The target is bacteriohemerythrin from Flexistipes.

Target sequence: MAIYSWKPSLSVGIDEIDSQHKQLIKYINDLSEIIDRKASQEEVRKIFDALFDYTRNHFSLEEKLMEKHDYPLYEAHKKAHDNFCDKVIAFFEDYLKGKPVEEKLVTYLGTWLITHIAKDDKDYEPFMKSAIEKESKSKWYQTLIKKIWKK

Starting binder sequence: QDYSPEEIEALFDEAERRYRELDREIRRARRAGSRKNRRILRRNRRDRRLIRRFRRAFRRAGNLSPSERRDYAFLLWAFLYKARNTRFEQ

Folding the sequences together gives this model.
Amino acid sequence: MAIYSWKPSLSVGIDEIDSQHKQLIKYINDLSEIIDRKASQEEVRKIFDALFDYTRNHFSLEEKLMEKHDYPLYEAHKKAHDNFCDKVIAFFEDYLKGKPVEEKLVTYLGTWLITHIAKDDKDYEPFMKSAIEKESKSKWYQTLIKKIWKK
Amino acid sequence: QDYSPEEIEALFDEAERRYRELDREIRRARRAGSRKNRRILRRNRRDRRLIRRFRRAFRRAGNLSPSERRDYAFLLWAFLYKARNTRFEQ
């Protein structure tokens, strides 16, 4: 059974953001299930790679939209993202010291992402929903989405 | 995305450069000596030491898998994110 499930209550009313949240939830559940059944380290690494790529793209999309529409709590939201980065760096520091970090990282990422979706991202829903719905039909928004997902 | 060892080295260069530039900007600010700005400079000193430690580990490892190189790319993205999003007192 998945640890986390997408629910309509997690929606922030923005299709592209909700799609990214659904994909992030899927990767967290896949990673947890693979670790629970002691899948190979290569399988675990592939899911980490996908999760990290989506996290990076998600932060970028959210911050660009918040900046463009002058979201009042933009700096607090960026601070939450900054704190996430501090934790990632700390896990890698522990890794260099030879500490076992894999389960702690999965638990942290899962808890942080779900909490972030449910609280921090949800806080911008009333403000951004109208502005982003107008922008979602524009070439600018579609170009931004393509640019963020471009490798 | 696969990263070559050379691309990872370029990301290390970029992270070190961005932190040096941030420190330079803070030291040139009118409020360079403020408590907030001194706290940021201390954080940057710690982060720059960590970047150098990670760089040495990367070079010592030698024959990393593509997945391990992607881990370093994400680590370096995290450092760059912190540097880019730092607000200091002008």

Every structure and every change in binding described here is a model's prediction, and none has been measured.

Trial 1 changes the binder's leucine 50 to isoleucine. Leu50 sits in the second helix and rests against the target's Glu93. The variant ranks better than the starting design and becomes the incumbent. Ile50 keeps the same contact, while the binder's Asn85 loses a hydrogen bond to the target's Lys78. The contacts do not account for the gain, though branching closer to the backbone may give a better fit.

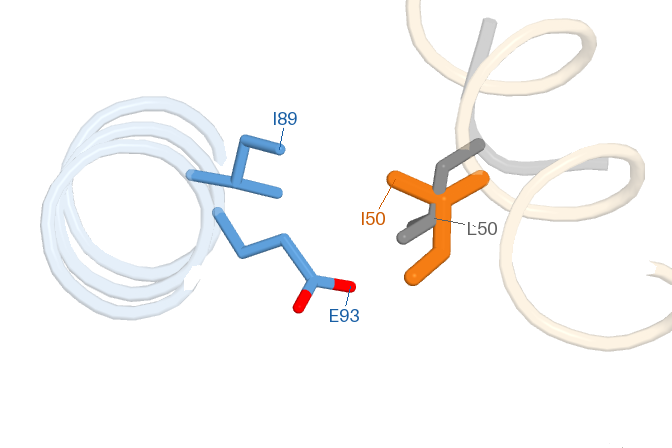
Leucine 50 to isoleucine near the target's Ile89 and Glu93, with the old side chain in gray, the new one in orange and target residues in blue. Dashes in these pictures mark polar contacts in a single prediction; the text follows the consensus of the predictions, so the two can differ.

Trial 2 mutates aspartate 71 to glycine, in the binder's third helix. Asp71 has mixed surroundings on the target: it forms a salt bridge with Arg45 and lies against Phe92, but is also close to the like-charged Asp49. Predicted affinity decreases, and the incumbent stays. Gly71 only grazes Phe92. Relief from the repulsion apparently does not make up for the lost salt bridge and packing, and glycine also tends to loosen a helix.

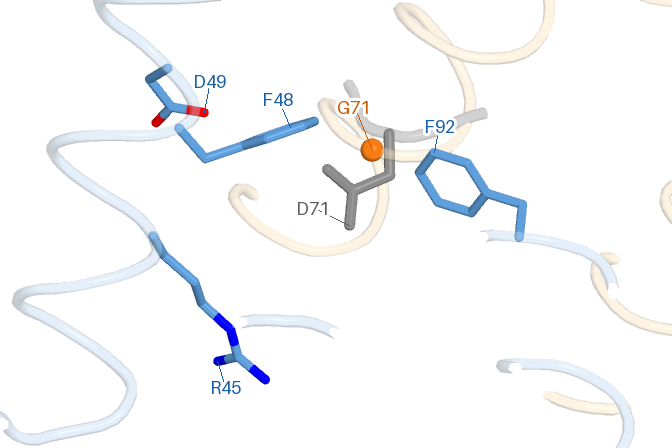
Aspartate 71 to glycine, with the target's Arg45, Phe48, Asp49 and Phe92.

Trial 3 takes the same aspartate 71, with its salt bridge to the target's Arg45, to alanine. This variant is expected to be a weaker binder than the incumbent. Ala71 keeps contact with the target's Phe92, and alanine is well suited to helices. Backbone flexibility alone is therefore unlikely to explain the glycine result, and the missing salt bridge is a plausible cost in both cases.

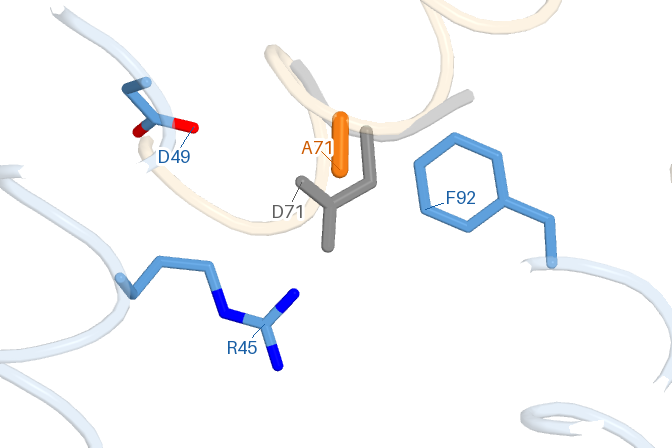
Aspartate 71 to alanine, with the target's Arg45, Asp49 and Phe92.

Trial 4 changes aspartate 71 to methionine, putting a long, flexible side chain where the acid meets the target's Arg45 and Phe92. Predicted affinity is essentially unchanged, so the incumbent is kept. Met71 reaches the target's Phe48, Phe92, Tyr95 and Glu102. Nearby, the binder's Glu68 gains a hydrogen bond to the target's Tyr95 and the binder's Phe74 packs more widely, while its Tyr81 and Lys82 lose some packing. The added nonpolar contact may roughly repay the loss of the salt bridge.

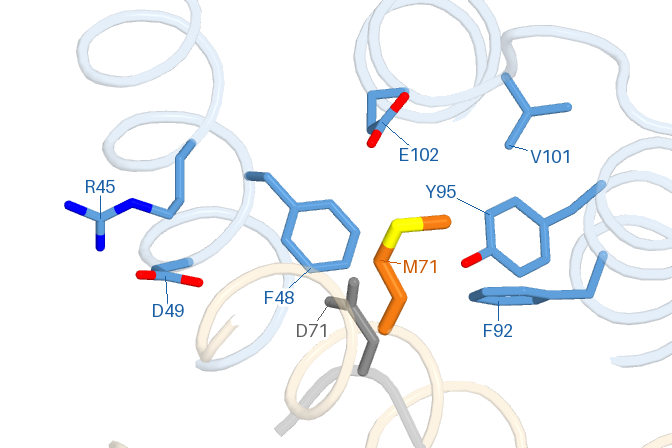
Aspartate 71 to methionine, with target residues including Arg45, Phe48, Phe92, Tyr95 and Glu102.

Trial 5 mutates glutamate 68 to tyrosine. Glu68, early in the binder's third helix, makes only glancing contact with the target's Arg45. The mutation is predicted to impair binding severely and is dropped. Tyr68 both hydrogen bonds to Arg45 and lies against it, so the contacts alone would suggest the opposite result. One possibility is that a negative charge near this arginine is worth more than a close neutral contact.

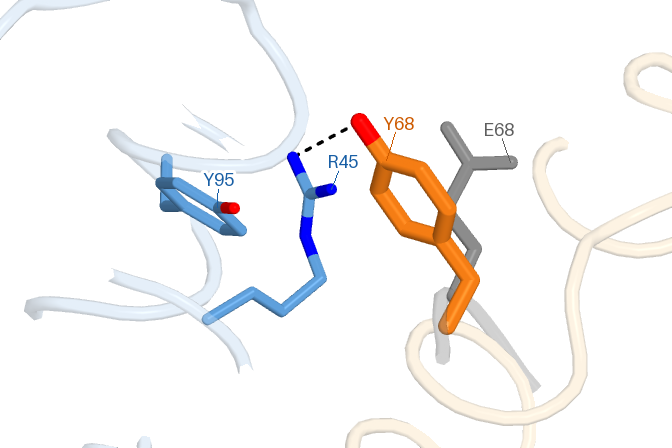
Glutamate 68 to tyrosine, with the target's Arg45 and Tyr95.

Trial 6 combines two mutations in the third helix, phenylalanine 79 to tyrosine and asparagine 85 to lysine. In the incumbent, Phe79 touches the target's Ile89 and Asn85 touches the target's Lys78. By the model, the pair is far less likely to bind, and neither is kept. The variant has no reliable placement on the target, so its contacts cannot be read. A hydroxyl beside a nonpolar isoleucine could be costly, as could one lysine beside another, but this trial cannot separate the two.

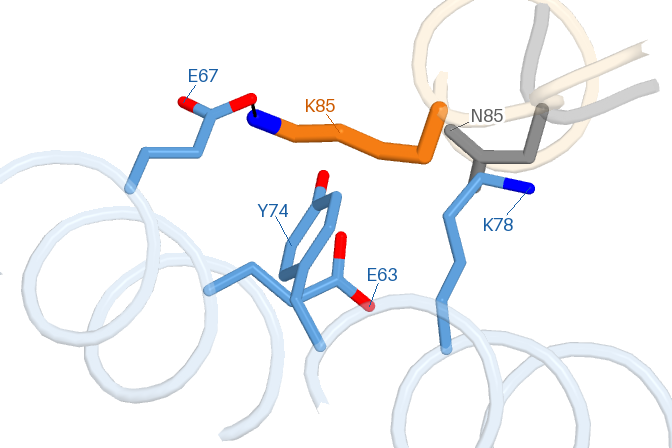
Asparagine 85 to lysine, with the target's Glu63, Glu67, Tyr74 and Lys78.

Trial 7 changes leucine 75 to isoleucine. Leu75, midway along the binder's third helix, lies on the target's Ile89 and Phe92. Predicted affinity increases, and this design becomes the incumbent, carrying both isoleucines forward. Ile75 keeps those partners and adds the target's Val88. The binder's Phe54 now reaches Ile89, its Tyr72 meets Phe92, and its Asn85 regains the hydrogen bond to the target's Lys78. The change of shape seems to let several side chains settle more snugly on this hydrophobic patch.

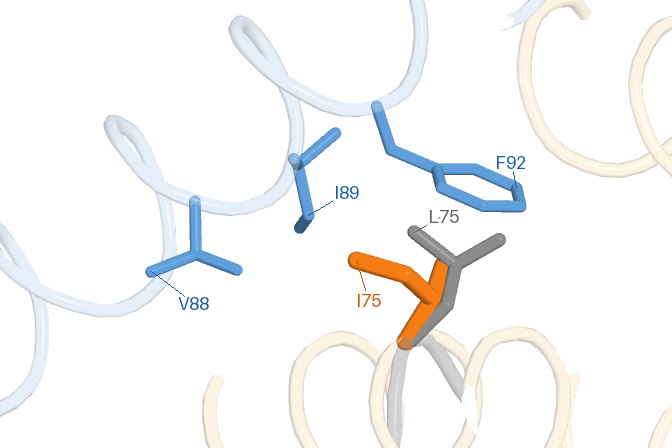
Leucine 75 to isoleucine, with the target's Val88, Ile89 and Phe92.

Trial 8 mutates lysine 82 to glutamine. The binder's Lys82 runs along the target's Cys85 and Asp86 and forms a salt bridge with the latter. The variant ranks far worse than the incumbent, and the model cannot place it with confidence. Glutamine can hydrogen bond but has no charge, so the likely lesson is that this acidic part of the target needs a positive partner.

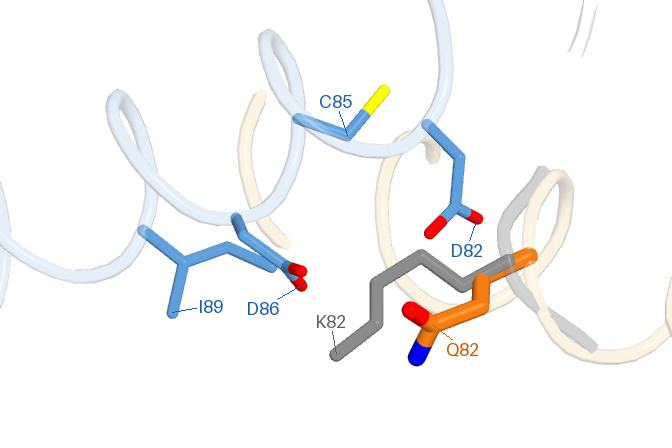
Lysine 82 to glutamine, with the variant laid onto the earlier design's pose beside the target's Asp82, Cys85, Asp86 and Ile89.

Trial 9 changes arginine 84 to glutamate. Arg84 is in the binder's third helix but has no consistent contact with the target. Predicted affinity falls sharply, so the arginine stays. Glu84 has no consistent contact either, which leaves the result without a direct explanation. Reversing the charge might create longer-range repulsion from the many acidic residues on this face of the target, or it might disturb the binder's own fold.

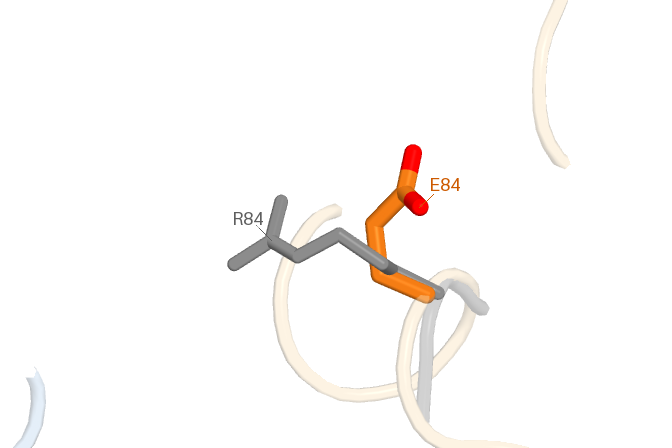
Arginine 84 to glutamate, with no target residue close enough to be drawn.

Trial 10 mutates phenylalanine 54 to tyrosine. From the binder's second helix, Phe54 presses against the target's Ile89, Phe92, Glu93 and Leu96. The result is expected to be a much weaker binder and is set aside. Tyr54 forms hydrogen bonds to the target's backbone at Ile89 and Glu93 and keeps most of the packing, but loses that with Ile89. Backbone groups in a helix usually have partners already, so the new bonds may do little to offset putting a hydroxyl into a largely nonpolar site.

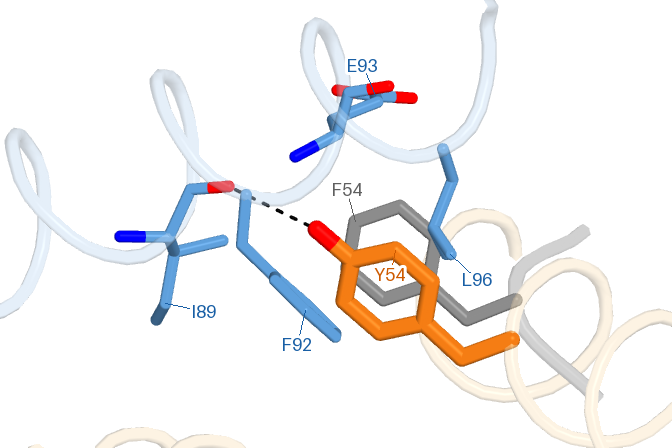
Phenylalanine 54 to tyrosine, with the target's Ile89, Phe92, Glu93 and Leu96.

Trial 11 pairs aspartate 71 to glycine with tyrosine 81 to serine. Asp71 still bridges to the target's Arg45, near Asp49 and Phe92. Tyr81, late in the third helix, hydrogen bonds to the target's Glu63 and also lies against its His81, Asp82 and Cys85. Together the mutations are predicted to improve binding, and both enter the new incumbent.

Gly71 again just brushes Phe92, while Ser81 hydrogen bonds to the target's Lys78. The binder's Lys36 gains a salt bridge to the target's Glu75, and its Tyr72 and Phe74 reach the target's Leu96 and Arg56, respectively. Its Ile50, Ile75 and Ala78 each give up some packing. Smaller side chains may let the helix seat differently. Glycine alone ranked worse in trial 2, which hints that the serine matters, but that design lacked Ile75 and the serine is never tested alone. The gain can only be assigned to the pair.

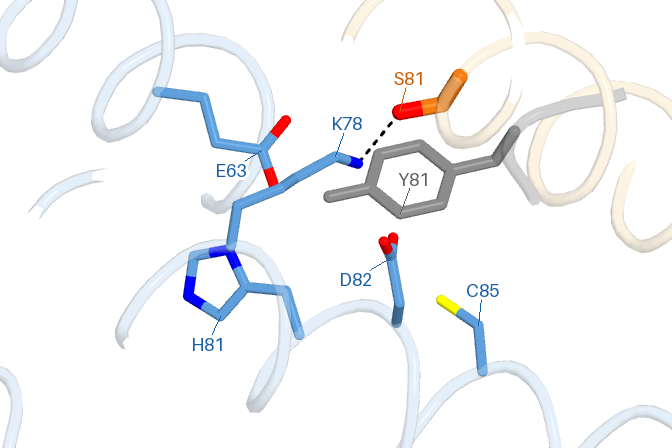
Tyrosine 81 to serine, with the target's Glu63, Lys78, His81, Asp82 and Cys85.

Trial 12 changes tryptophan 77 to phenylalanine. Trp77, in the binder's third helix, spans the target's Arg56 and Cys85. The variant ranks worse, and the tryptophan is retained. Phe77 holds on to Arg56 but no longer reaches Cys85, and a new salt bridge from the binder's Arg87 to the target's Glu67 evidently does not compensate. The larger ring system is probably needed to cover this stretch of the surface.

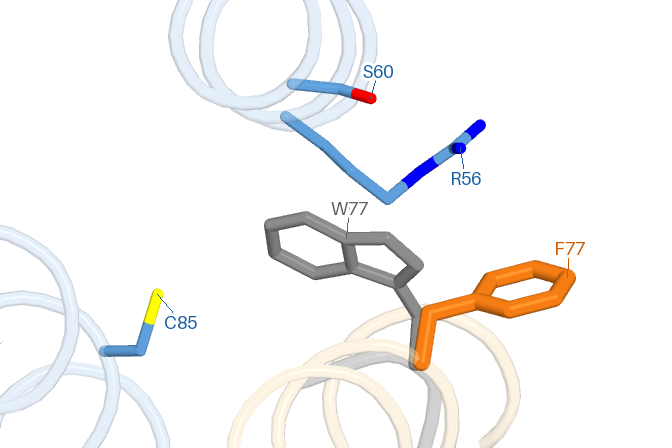
Tryptophan 77 to phenylalanine, with the target's Arg56, Ser60 and Cys85.

Trial 13 mutates phenylalanine 74 to tyrosine. The binder's Phe74 nestles among the target's Phe52, Arg56 and Val88. By the model, this design is much less likely to bind than the incumbent, which stands. No dependable pose emerges for the variant. As at binder position 54, the site may lack the room or a suitable partner for an added hydroxyl.

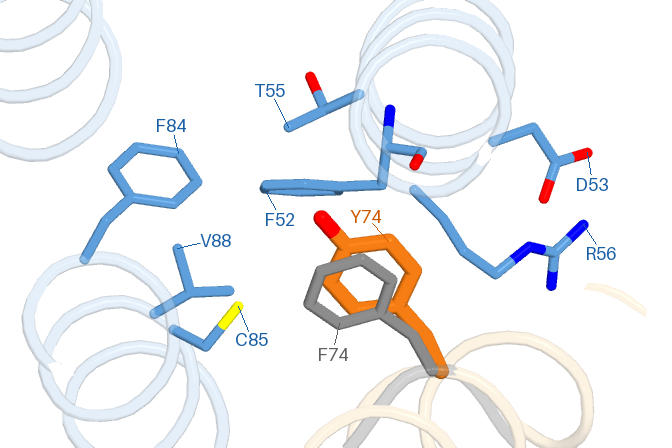
Phenylalanine 74 to tyrosine, with the variant laid onto the earlier design's pose among target residues including Phe52, Arg56, Phe84 and Val88.

Trial 14 changes lysine 36 to tyrosine, in the binder's second helix, where the lysine forms a salt bridge with the target's Glu75. The variant ranks about level with the incumbent and does not replace it. Tyr36 hardly touches Glu75. That salt bridge therefore seems to contribute little, as is common for charge pairs exposed to water.

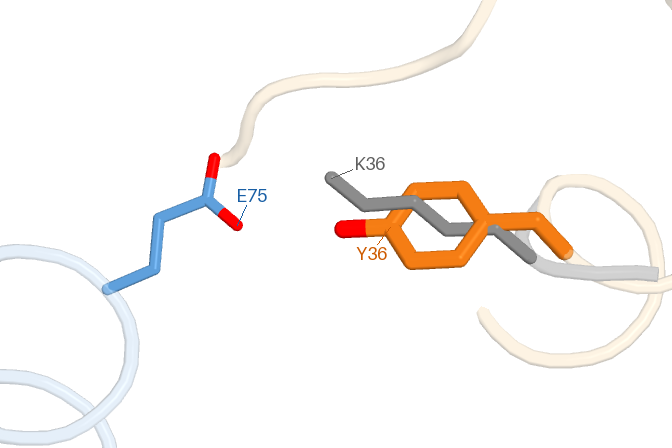
Lysine 36 to tyrosine, with the target's Glu75.

Trial 15 makes two mutations early in the third helix, serine 67 to glutamate and tyrosine 72 to tryptophan. Ser67 hydrogen bonds to the target's Asp49, and Tyr72 rests on the target's Phe92 and Leu96. Predicted affinity decreases greatly, and both mutations are discarded. The binder shifts on the target, and neither new side chain finds a lasting contact. The salt bridges from the binder's Lys36 and Arg70 to the target's Glu75 and Asp49 disappear too. Glutamate may be repelled by Asp49, and tryptophan may be too bulky, but either or both could be responsible.

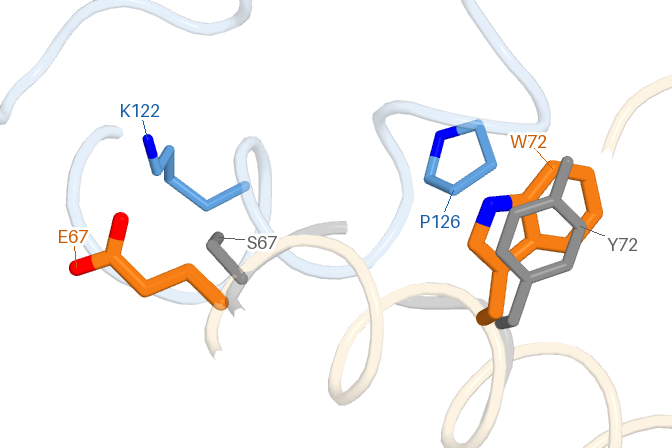
Tyrosine 72 to tryptophan and serine 67 to glutamate, with the old binder laid onto the new pose near the target's Lys122 and Pro126.

Trial 16 mutates glycine 71 to tryptophan, at a position that now only skims the target's Phe92. This is predicted to impair binding, so the glycine remains. Trp71 packs widely, against the target's Arg45, Phe48, Asp49, Phe52, Phe92 and Tyr95. Some contacts appear elsewhere, but the binder loses the Ser67 hydrogen bond, the Lys36 salt bridge and the contact of Tyr72 with the target's Leu96. The rigid ring may push its neighbors out of place, whereas flexible methionine was tolerated in an earlier design.

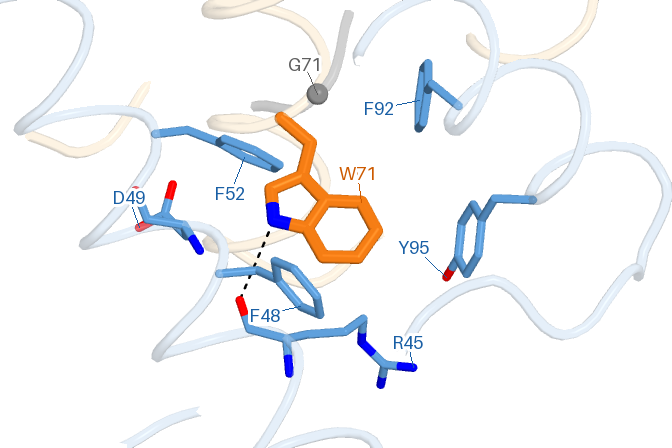
Glycine 71 to tryptophan, with the target's Arg45, Phe48, Asp49, Phe52, Phe92 and Tyr95.

Trial 17 changes alanine 29 to serine, in a binder loop that makes no regular contact with the target. The ranking is much the same, and the incumbent is kept. Ser29 also stays clear of the target, so a neutral result is unsurprising for so modest a change.

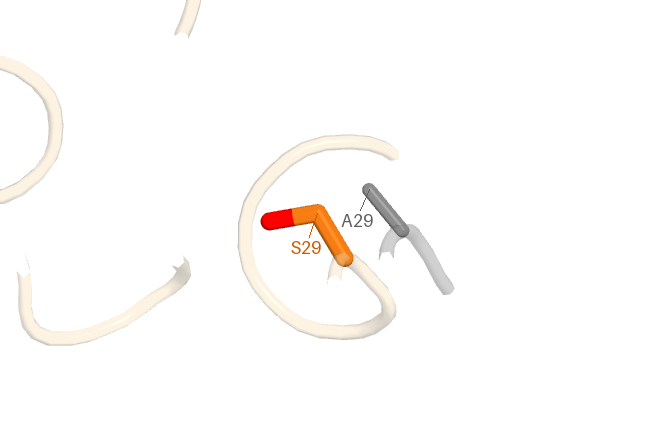
Alanine 29 to serine, with no target residue close enough to be drawn.

The best design overall is the incumbent from trial 11, which carries leucine 50 to isoleucine, aspartate 71 to glycine, leucine 75 to isoleucine and tyrosine 81 to serine. It ranks far better than the starting design, and the model is confident in its interface.

Final binder sequence: QDYSPEEIEALFDEAERRYRELDREIRRARRAGSRKNRRILRRNRRDRRIIRRFRRAFRRAGNLSPSERRGYAFILWAFLSKARNTRFEQ

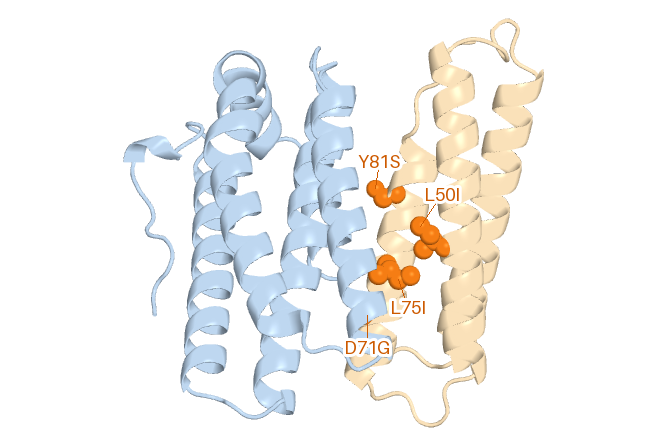
The whole final complex, with the target in pale blue, the binder in pale orange and the side chains that differ from the start as orange spheres.

The predictions favor a binder that covers the target's hydrophobic patch, around Phe52, Val88, Ile89, Phe92 and Leu96, with closely fitting nonpolar side chains. On the binder, that means phenylalanine at 54 and 74 and isoleucine at 75, supported by Tyr72 and Phe79, with tryptophan at 77 to span the target's Arg56 and Cys85. Isoleucine is also preferred to leucine at 50, for less clear reasons. Small residues at 71 and 81 are favored as a pair, although shrinking 71 alone is not.

Around this core, the predictions favor positive charge facing the target's acids. The clearest case is the binder's Lys82 against the target's Asp86. The binder's Arg53 and Arg70 pair with the target's Glu93 and Asp49, though neither is mutated here, and its Ser67 also hydrogen bonds to Asp49. Binder residues Glu68 and Arg84 appear worth keeping despite little or no direct contact, while positions 29 and 36 tolerate the changes tried. The changes to avoid, by the model, are a hydroxyl on the rings at 54 or 74, a smaller ring at 77, tryptophan at 71, and loss of the positive charge at 82 or its reversal at 84.